# Reading the interface between a minibinder and ribosomal protein bL9

Target, large ribosomal subunit protein bL9 from Cytomitobacter (possibly a single domain): MKKTSHLISVVLKERLRGRGLPGDVVSVKRGYALNFLIPEGRAVMATKPNLEMLEQKRNDWLSIDEKRKAEGKAIKDQIDKITIDIEHNTVDGFRLYGSISSKEIIMQLADKGFAIKKEDIVMKPIKEIGSFTAQIHTYGNQSNITINVKSPEVIE

Starting binder, 75 residues: SPPLPGETPDERELREMLEAAAMAYKLIVGALQRAASSDLSGEEKEREKSHARNLMPSLGDMLENAVELIERMQQ

The predicted pose of the binder on its target:
């Protein structure tokens, strides 16, 4: 079976990070398109009628993208002011029991009033004490936040 | 498109693929013609060129998929 039988072409109606801008036609896995992008209104199949619609609507889609990017810039500017401090138990004063993942960062940001999706955070699991960075995407913008991980044994 | 009288599912799929490919080609040519126009600003011309470039790989994929479907139909 050839790999092209698992891919379909879609017209993007909005920015898809790492893939394209509104009005781009991209090849994606069939399941991703049919179960996520299309039902959520983020893309349509690249049929003749939809390609015709692309020409009529791409300026409108790009205008909406520009507005969303500006809104994302405002969120980026707020997130740029945040440093996350986490206390985590260690095996030996340095290596963590387990790891700190994007889920913990999402929870910390939610507590500060920022609803960030897992797909919008890029980080490696943190496995040791120290200072680390995570990349937060806010629709066409990105912020790098600092995560400080400390041991609770600093307190008597 | 609605199915044509007597059209098999594979024949309909091929027709729809070829219609999409023809439309993608038309859009590429139209974007390039607009980019060549003296009526557009430099920024508008770059946008039209990018639009055309972004469609070209998709046209290629559509045509390759059509060939593969034809081969499948021939068994």
């Amino acid at each position: 079976m050839k790999k092209t039988s698992h891919l379909i072409s879609v017209v993007l109606k909005e920015r898809l990070r790492g893939r394209g801008l509104p009005g781009d036609v991209v090849s994606v896995k069939r399941g991703y398109a049919l179960n996520f992008l299309i039902p959520e209104g983020r893309a349509v199949m690249a049929t003749k009628p939809n390609l015709e619609m692309l020409e009529q609507k791409r300026n409108d889609w790009l205008s909406i993208d520009e507005k969303r990017k500006a809104e994302g810039k405002a969120i980026k500017d707020q997130i740029d002011k945040i440093t996350i401090d986490i206390e985590h138990n260690t095996v030996d004063g340095f290596r963590l029991y387990g790891s700190i993942s994007s889920k913990e960062i999402i929870m910390q940001l939610a507590d500060k009033g920022f609803a960030i999706k897992k797909e919008d955070i890029v980080m490696k699991p943190i496995k040791e004490i120290g200072s680390f960075t995570a990349q937060i995407h806010t629709y066409g913008n990105q912020s790098n936040i600092t995560i400080n991980v400390k041991s609770p044994e600093v307190i008597e | 498109s609605p199915p044509l009288p007597g059209e098999t599912p594979d024949e309909r799929e091929l027709r729809e693929m070829l219609e999409a490919a023809a439309m993608a080609y038309k859009l590429i040519v139209g974007a390039l013609q607009r980019a060549a126009s003296s009526d557009l600003s430099g920024e508008e011309k770059e946008r039209e060129k990018s639009h055309a470039r972004n469609l070209m790989p998709s046209l290629g994929d559509m045509l390759e998929n059509a060939v593969e479907l034809i081969e499948r139909m021939q068994q």

The site spans target strands that include Asp24, Val25 and Ser27, a helical stretch from Lys48 to Arg58, and loop residues such as Thr4 and Thr47. The binder's first helix mainly faces the helical stretch, while its second runs from there across the strands toward Thr4.

All structures and binding effects here are computed, so they are plausible estimates rather than measurements. Each variant carries a mutation in the binder and is compared with the parent sequence, the best design up to that point.

## 1. Lys49Leu

Q: Does the Lys49Leu variant lose or gain affinity relative to the parent sequence?

A: Neither, by prediction. At this position in the binder's second helix, neither side chain keeps a steady hold on the target, which probably explains why exchanging a charge for a hydrocarbon matters little. Lys49 stays.

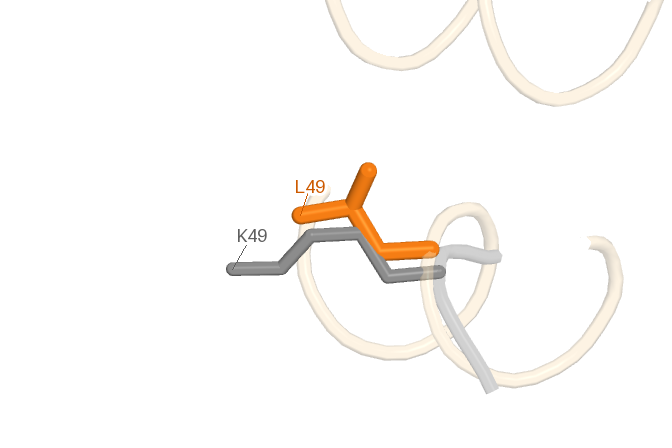
Lys49Leu, with no target residue near enough to draw; close-ups show the old side chain in gray, the new in orange and target residues in blue. The close-ups each come from a single predicted structure, whose polar contacts are dashed; the text goes by what most predictions agree on, which may be fewer bonds.

## 2. Glu68Trp

Q: Would you expect Glu68Trp to destabilise the binder–target complex?

A: No, its stability likely stays the same. Glu68, late in the second helix, hydrogen-bonds to target Thr4, whereas tryptophan finds no lasting partner. That bond appears dispensable, but the parent sequence is kept.

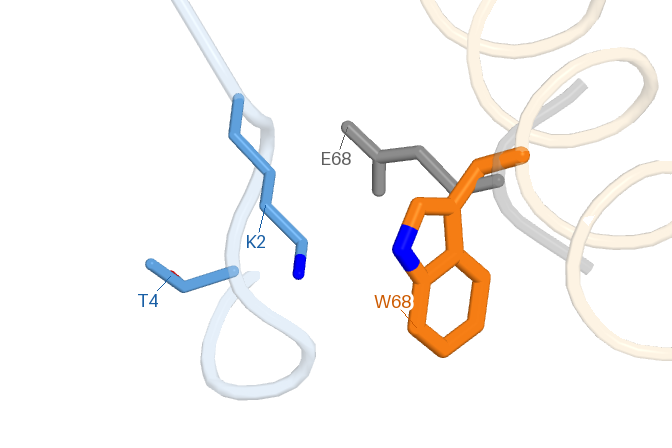
Glu68Trp with target Lys2 and Thr4.

## 3. Glu68Asp

Q: Is the Glu68Asp variant a poorer binder than the parent sequence?

A: No, it is predicted to be equivalent. Aspartate keeps the negative charge on a shorter side chain and loses the bond to target Thr4. Water may satisfy these polar groups about as well as they satisfy each other. Glu68 stays.

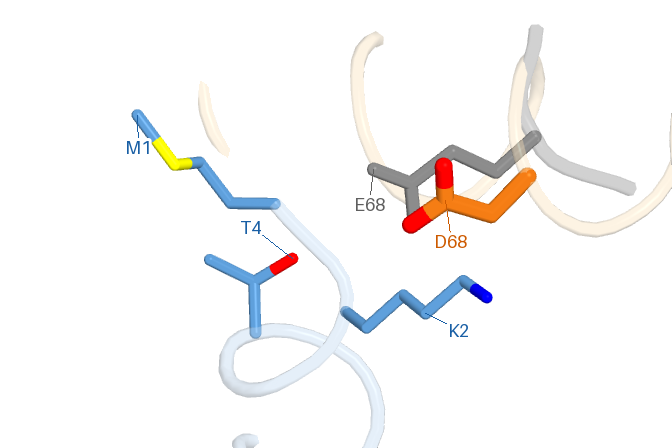
Glu68Asp with target Met1, Lys2 and Thr4.

## 4. Glu19Gln

Q: What does Glu19Gln do to binding?

A: It leaves predicted binding essentially unchanged. Both side chains lie against target Lys48 from the binder's first helix. Glutamine has a similar shape without the charge, suggesting that this contact depends little on electrostatic attraction. Glu19 is retained.

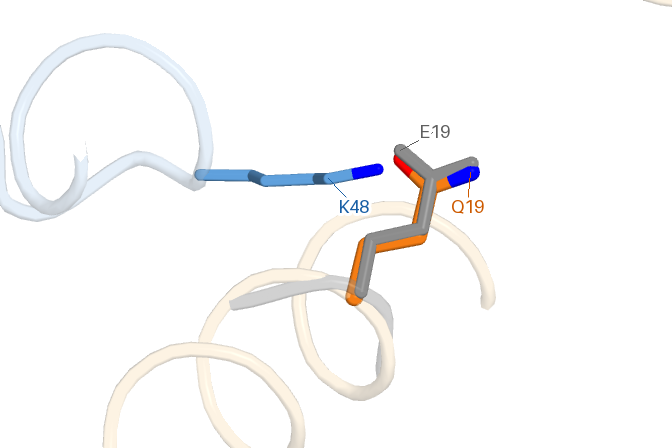
Glu19Gln with target Lys48.

## 5. Ser58Trp

Q: Is affinity lost or gained with Ser58Trp?

A: Predicted affinity is lost. Ser58, in the second helix, nestles against target Val25 and hydrogen-bonds to its backbone. The variant cannot be placed reliably on the target, so its contacts are unknown. A large indole ring probably cannot fit where a small hydroxyl approaches the strand so closely. Ser58 stays.

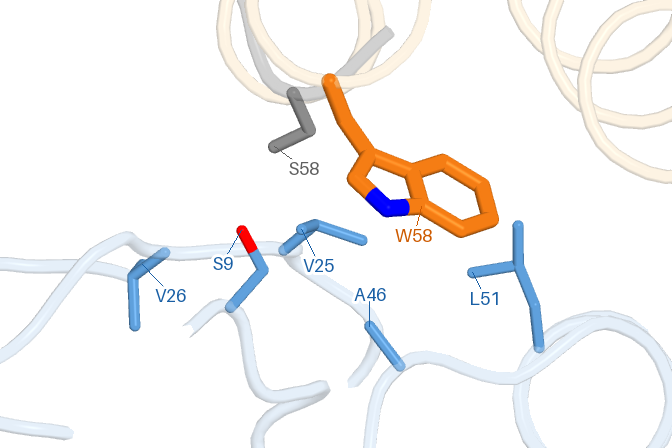
Ser58Trp with target Ser9, Val25, Val26, Ala46 and Leu51.

## 6. Leu27Lys

Q: Would you expect Leu27Lys to make the complex less stable?

A: Yes, the complex is likely to be greatly destabilised. Leu27, in the first helix, rests against target Leu51 and Glu55, while the lysine variant has no dependable binding arrangement. Although lysine could in principle pair with glutamate, putting a charge into this hydrophobic contact presumably costs much more. The mutation is dropped.

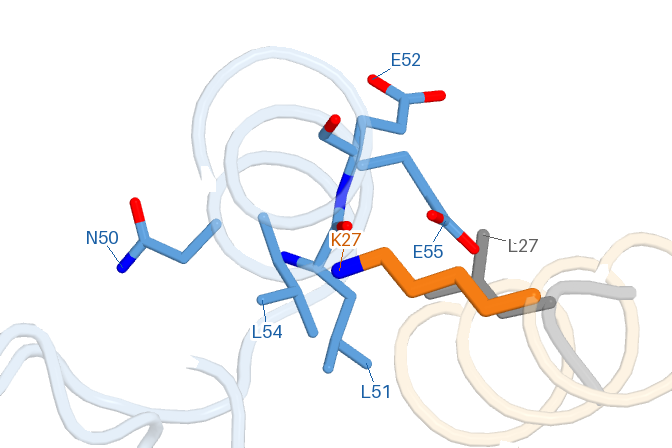
Leu27Lys overlaid on the parent pose, with target Asn50, Leu51, Glu52, Leu54 and Glu55.

## 7. Glu68Tyr

Q: Does the Glu68Tyr variant bind more poorly than the parent sequence?

A: No, the two are expected to bind about equally. The hydrogen bond to target Thr4 gives way to a contact between tyrosine and target Ser5. Neither interaction seems to count for much at this edge of the site, and Glu68 remains.

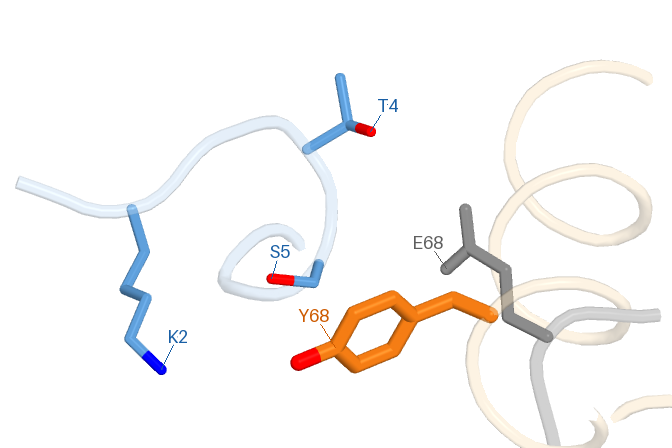
Glu68Tyr with target Lys2, Thr4 and Ser5.

## 8. Leu55Ala

Q: Explain what Leu55Ala does to binding.

A: It enhances predicted binding. Leu55, in the second helix, presses against target Val25, which alanine only grazes. Binder Ser58 gains hydrogen bonds to target Ser27, including its backbone. Binder His51 trades its bonds to target Glu55 and Arg58 for bonding to Asp24, and binder Met23 leaves target Lys48.

A smaller side chain may let the helix settle better against the strand, outweighing the lost hydrophobic contact. This variant becomes the parent sequence.

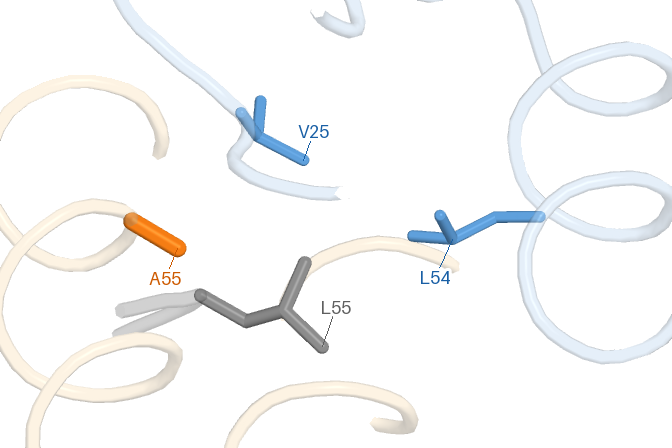
Leu55Ala with target Val25 and Leu54.

## 9. Glu68Ile

Q: Does the Glu68Ile variant gain or lose affinity?

A: Neither gain nor loss is predicted. In the new parent sequence, Glu68 merely skims target residues Lys2 through Ser5, and isoleucine brushes only Lys3. A hydrophobic side chain apparently finds little to bury here. Glu68 is kept.

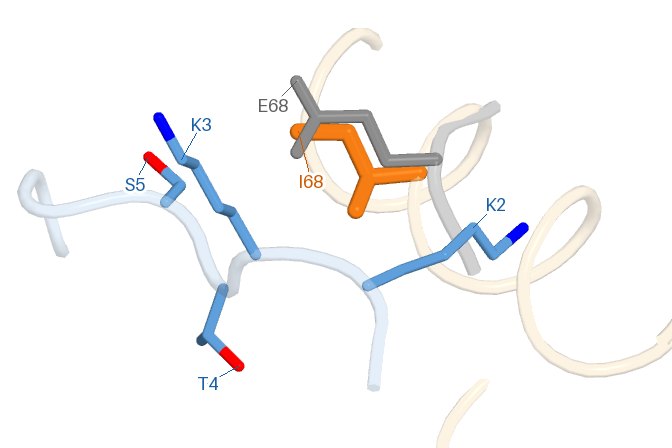
Glu68Ile with target Lys2, Lys3, Thr4 and Ser5.

## 10. Glu64Ala

Q: Would you expect Glu64Ala to destabilise the complex?

A: No, stability likely stays about level. Glu64, a turn before position 68, lightly touches target Met1, Lys2 and Thr4, and alanine keeps only a faint contact with Thr4. Such glancing contacts seem to contribute little. The parent sequence is unchanged.

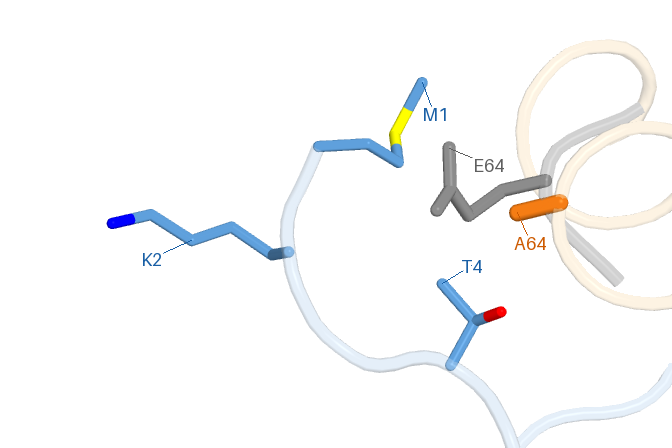
Glu64Ala with target Met1, Lys2 and Thr4.

## 11. Ala24Val

Q: Is the Ala24Val variant a poorer binder than the parent sequence?

A: No, it is modelled as an equivalent binder. In the first helix, valine turns a slight touch on target Leu51 into fuller packing. Binder Leu27 reaches target Leu54 and binder Arg47 meets target Leu21, while binder Asn54 stops packing against target Asp24. The contacts do not make clear why the added packing brings no benefit. Ala24 stays.

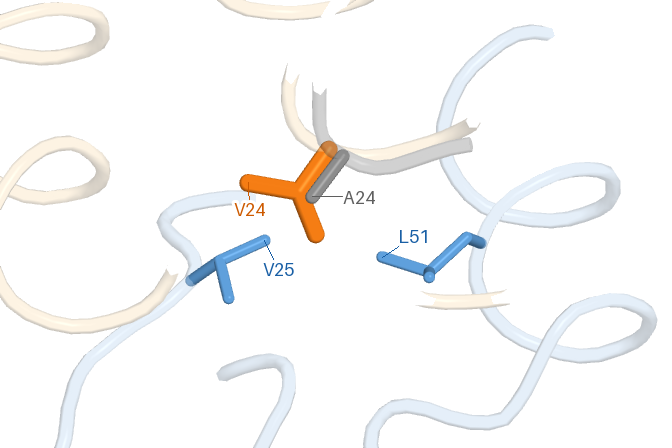
Ala24Val with target Val25 and Leu51.

## 12. Ala20Gln

Q: How does Ala20Gln affect binding?

A: It severely impairs predicted binding. Ala20, in the first helix, sits against Thr47 in a target loop, and with glutamine no trustworthy placement emerges. The likely reason is that a space suited to a methyl group cannot take a longer, polar side chain. Ala20 is retained.

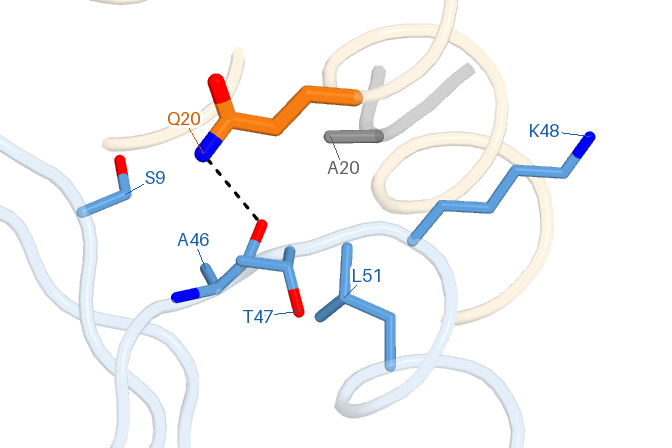
Ala20Gln with target Ser9, Ala46, Thr47, Lys48 and Leu51.

## 13. Leu27Ile

Q: Relative to the parent sequence, does Leu27Ile lose or gain affinity?

A: It gains predicted affinity. Isoleucine lies against target Leu51 and Glu55 just as leucine does, so the contact changes are elsewhere. Binder Arg47 meets target Leu21, and binder His51 recovers its hydrogen bond to target Glu55. Binder Asn54 bonds to the backbone of target Arg19 while ceasing to pack against Asp24. Binder Ser58 gives up its packing and backbone bond with target Val25.

Branching nearer the backbone may adjust how the helices sit while keeping the contact hydrophobic. Ile27 joins Ala55 in the parent sequence.

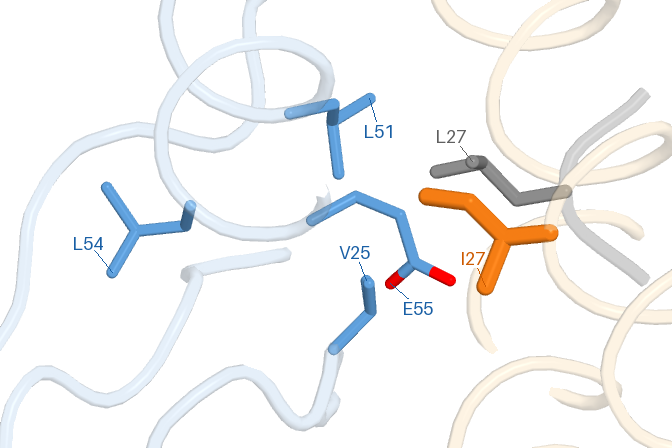
Leu27Ile with target Val25, Leu51, Leu54 and Glu55.

## 14. Ile27Gly

Q: Would you expect Ile27Gly to destabilise the complex?

A: Yes, it is likely destabilised. Glycine loses the contact with target Leu51 and scarcely reaches Glu55. Binder Met23 regains target Lys48, but binder His51 loses its bond to target Glu55, binder Asn54 leaves target Val26, and the backbone bond between binder Ala55 and target Val25 disappears. Removing the side chain probably leaves a gap, and glycine may also loosen the helix. Ile27 stays.

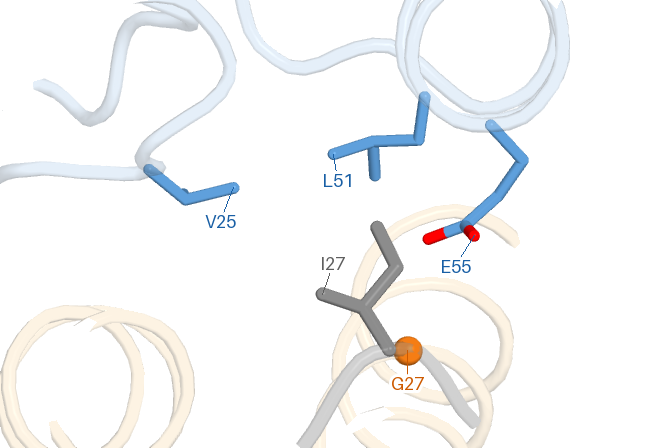
Ile27Gly with target Val25, Leu51 and Glu55.

## 15. Pro57Asn

Q: Is the Pro57Asn variant a poorer binder than the parent sequence?

A: No, it is predicted to be a better binder. Pro57, in the second helix, just skirts target Ser27, and asparagine only grazes Ser27 and Lys2. Next door, binder Ser58 regains packing against target Val25 and hydrogen-bonds to the backbones of Val25 and Val26, while losing a bond to target Ser9. The backbone bond from binder Ala55 to target Val25 also goes.

Proline lacks the amide hydrogen that a regular helix needs, so replacing it may help the helix present Ser58 to the strand. Asn57 is carried forward.

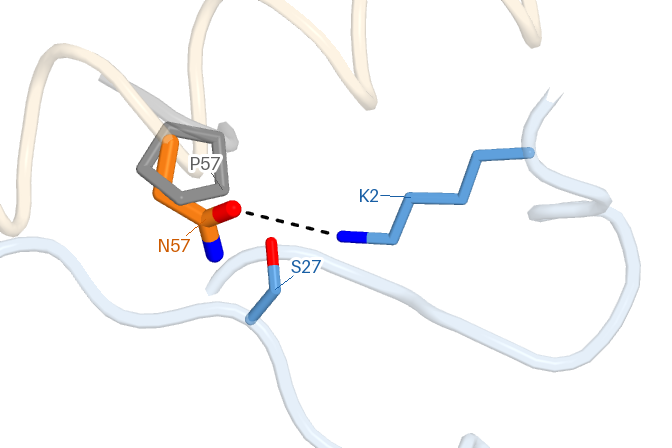
Pro57Asn with target Lys2 and Ser27.

## 16. Ile27Lys

Q: Explain what Ile27Lys does to binding.

A: It sharply impairs predicted binding. Ile27 is seated against target Leu51 and Glu55, and the lysine variant again yields no reliable arrangement. Seeing this in different parent sequences strengthens the inference that the spot needs an uncharged, hydrophobic side chain. Ile27 is kept.

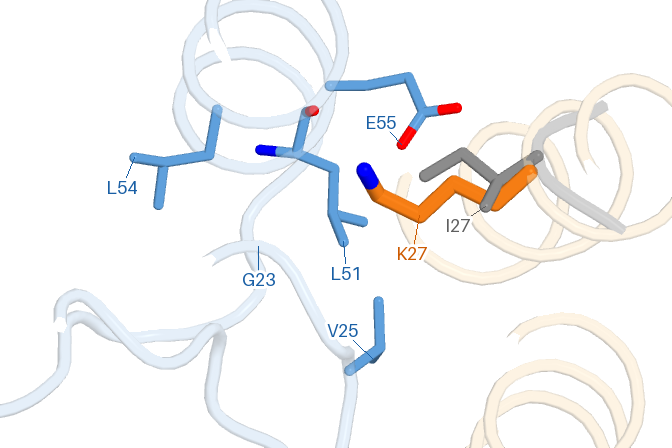
Ile27Lys overlaid on the parent pose, with target Gly23, Val25, Leu51, Leu54 and Glu55.

## What this target wants

The best design carries Leu27Ile/Leu55Ala/Pro57Asn. It is predicted to bind far better than the starting design, with a confidently modelled interface.

Final binder: SPPLPGETPDERELREMLEAAAMAYKIIVGALQRAASSDLSGEEKEREKSHARNAMNSLGDMLENAVELIERMQQ

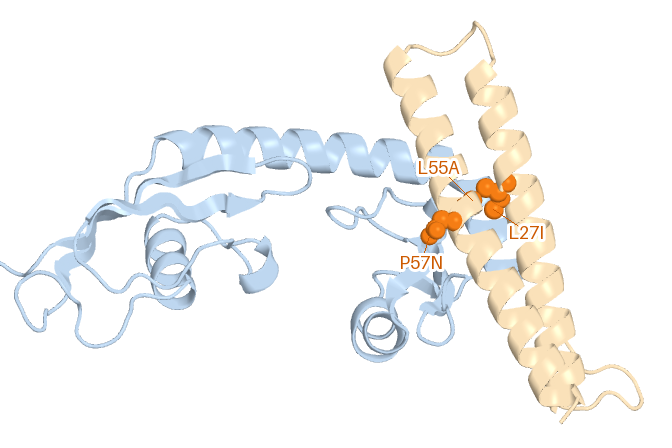
The final complex, with the target in pale blue, the binder in pale orange and side chains that differ from the start as orange spheres.

On the binder's first helix, the predictions favor a branched hydrophobic residue at position 27 against target Leu51 and Glu55, with isoleucine ahead of leucine. They also favor a small alanine at position 20 against target Thr47.

On the second helix, they favor a close approach to the target strand from Val25 to Ser27. That means alanine at 55, serine at 58 to hydrogen-bond with the strand's backbone, and asparagine in place of proline at 57.

Other modelled contacts surround these positions, though no mutation tests them. Binder Met23 lies against target Leu51, and binder His51 and Asn54 bond to target Asp24. Salt bridges join binder Arg34, Glu48 and Asp61 to target Glu55, Arg58 and Lys2, respectively.

The substitutions tried at binder positions 19, 24, 49, 64 and 68 make little predicted difference. The predictions argue against lysine or glycine at 27, glutamine at 20 and tryptophan at 58, where close fit appears to matter most.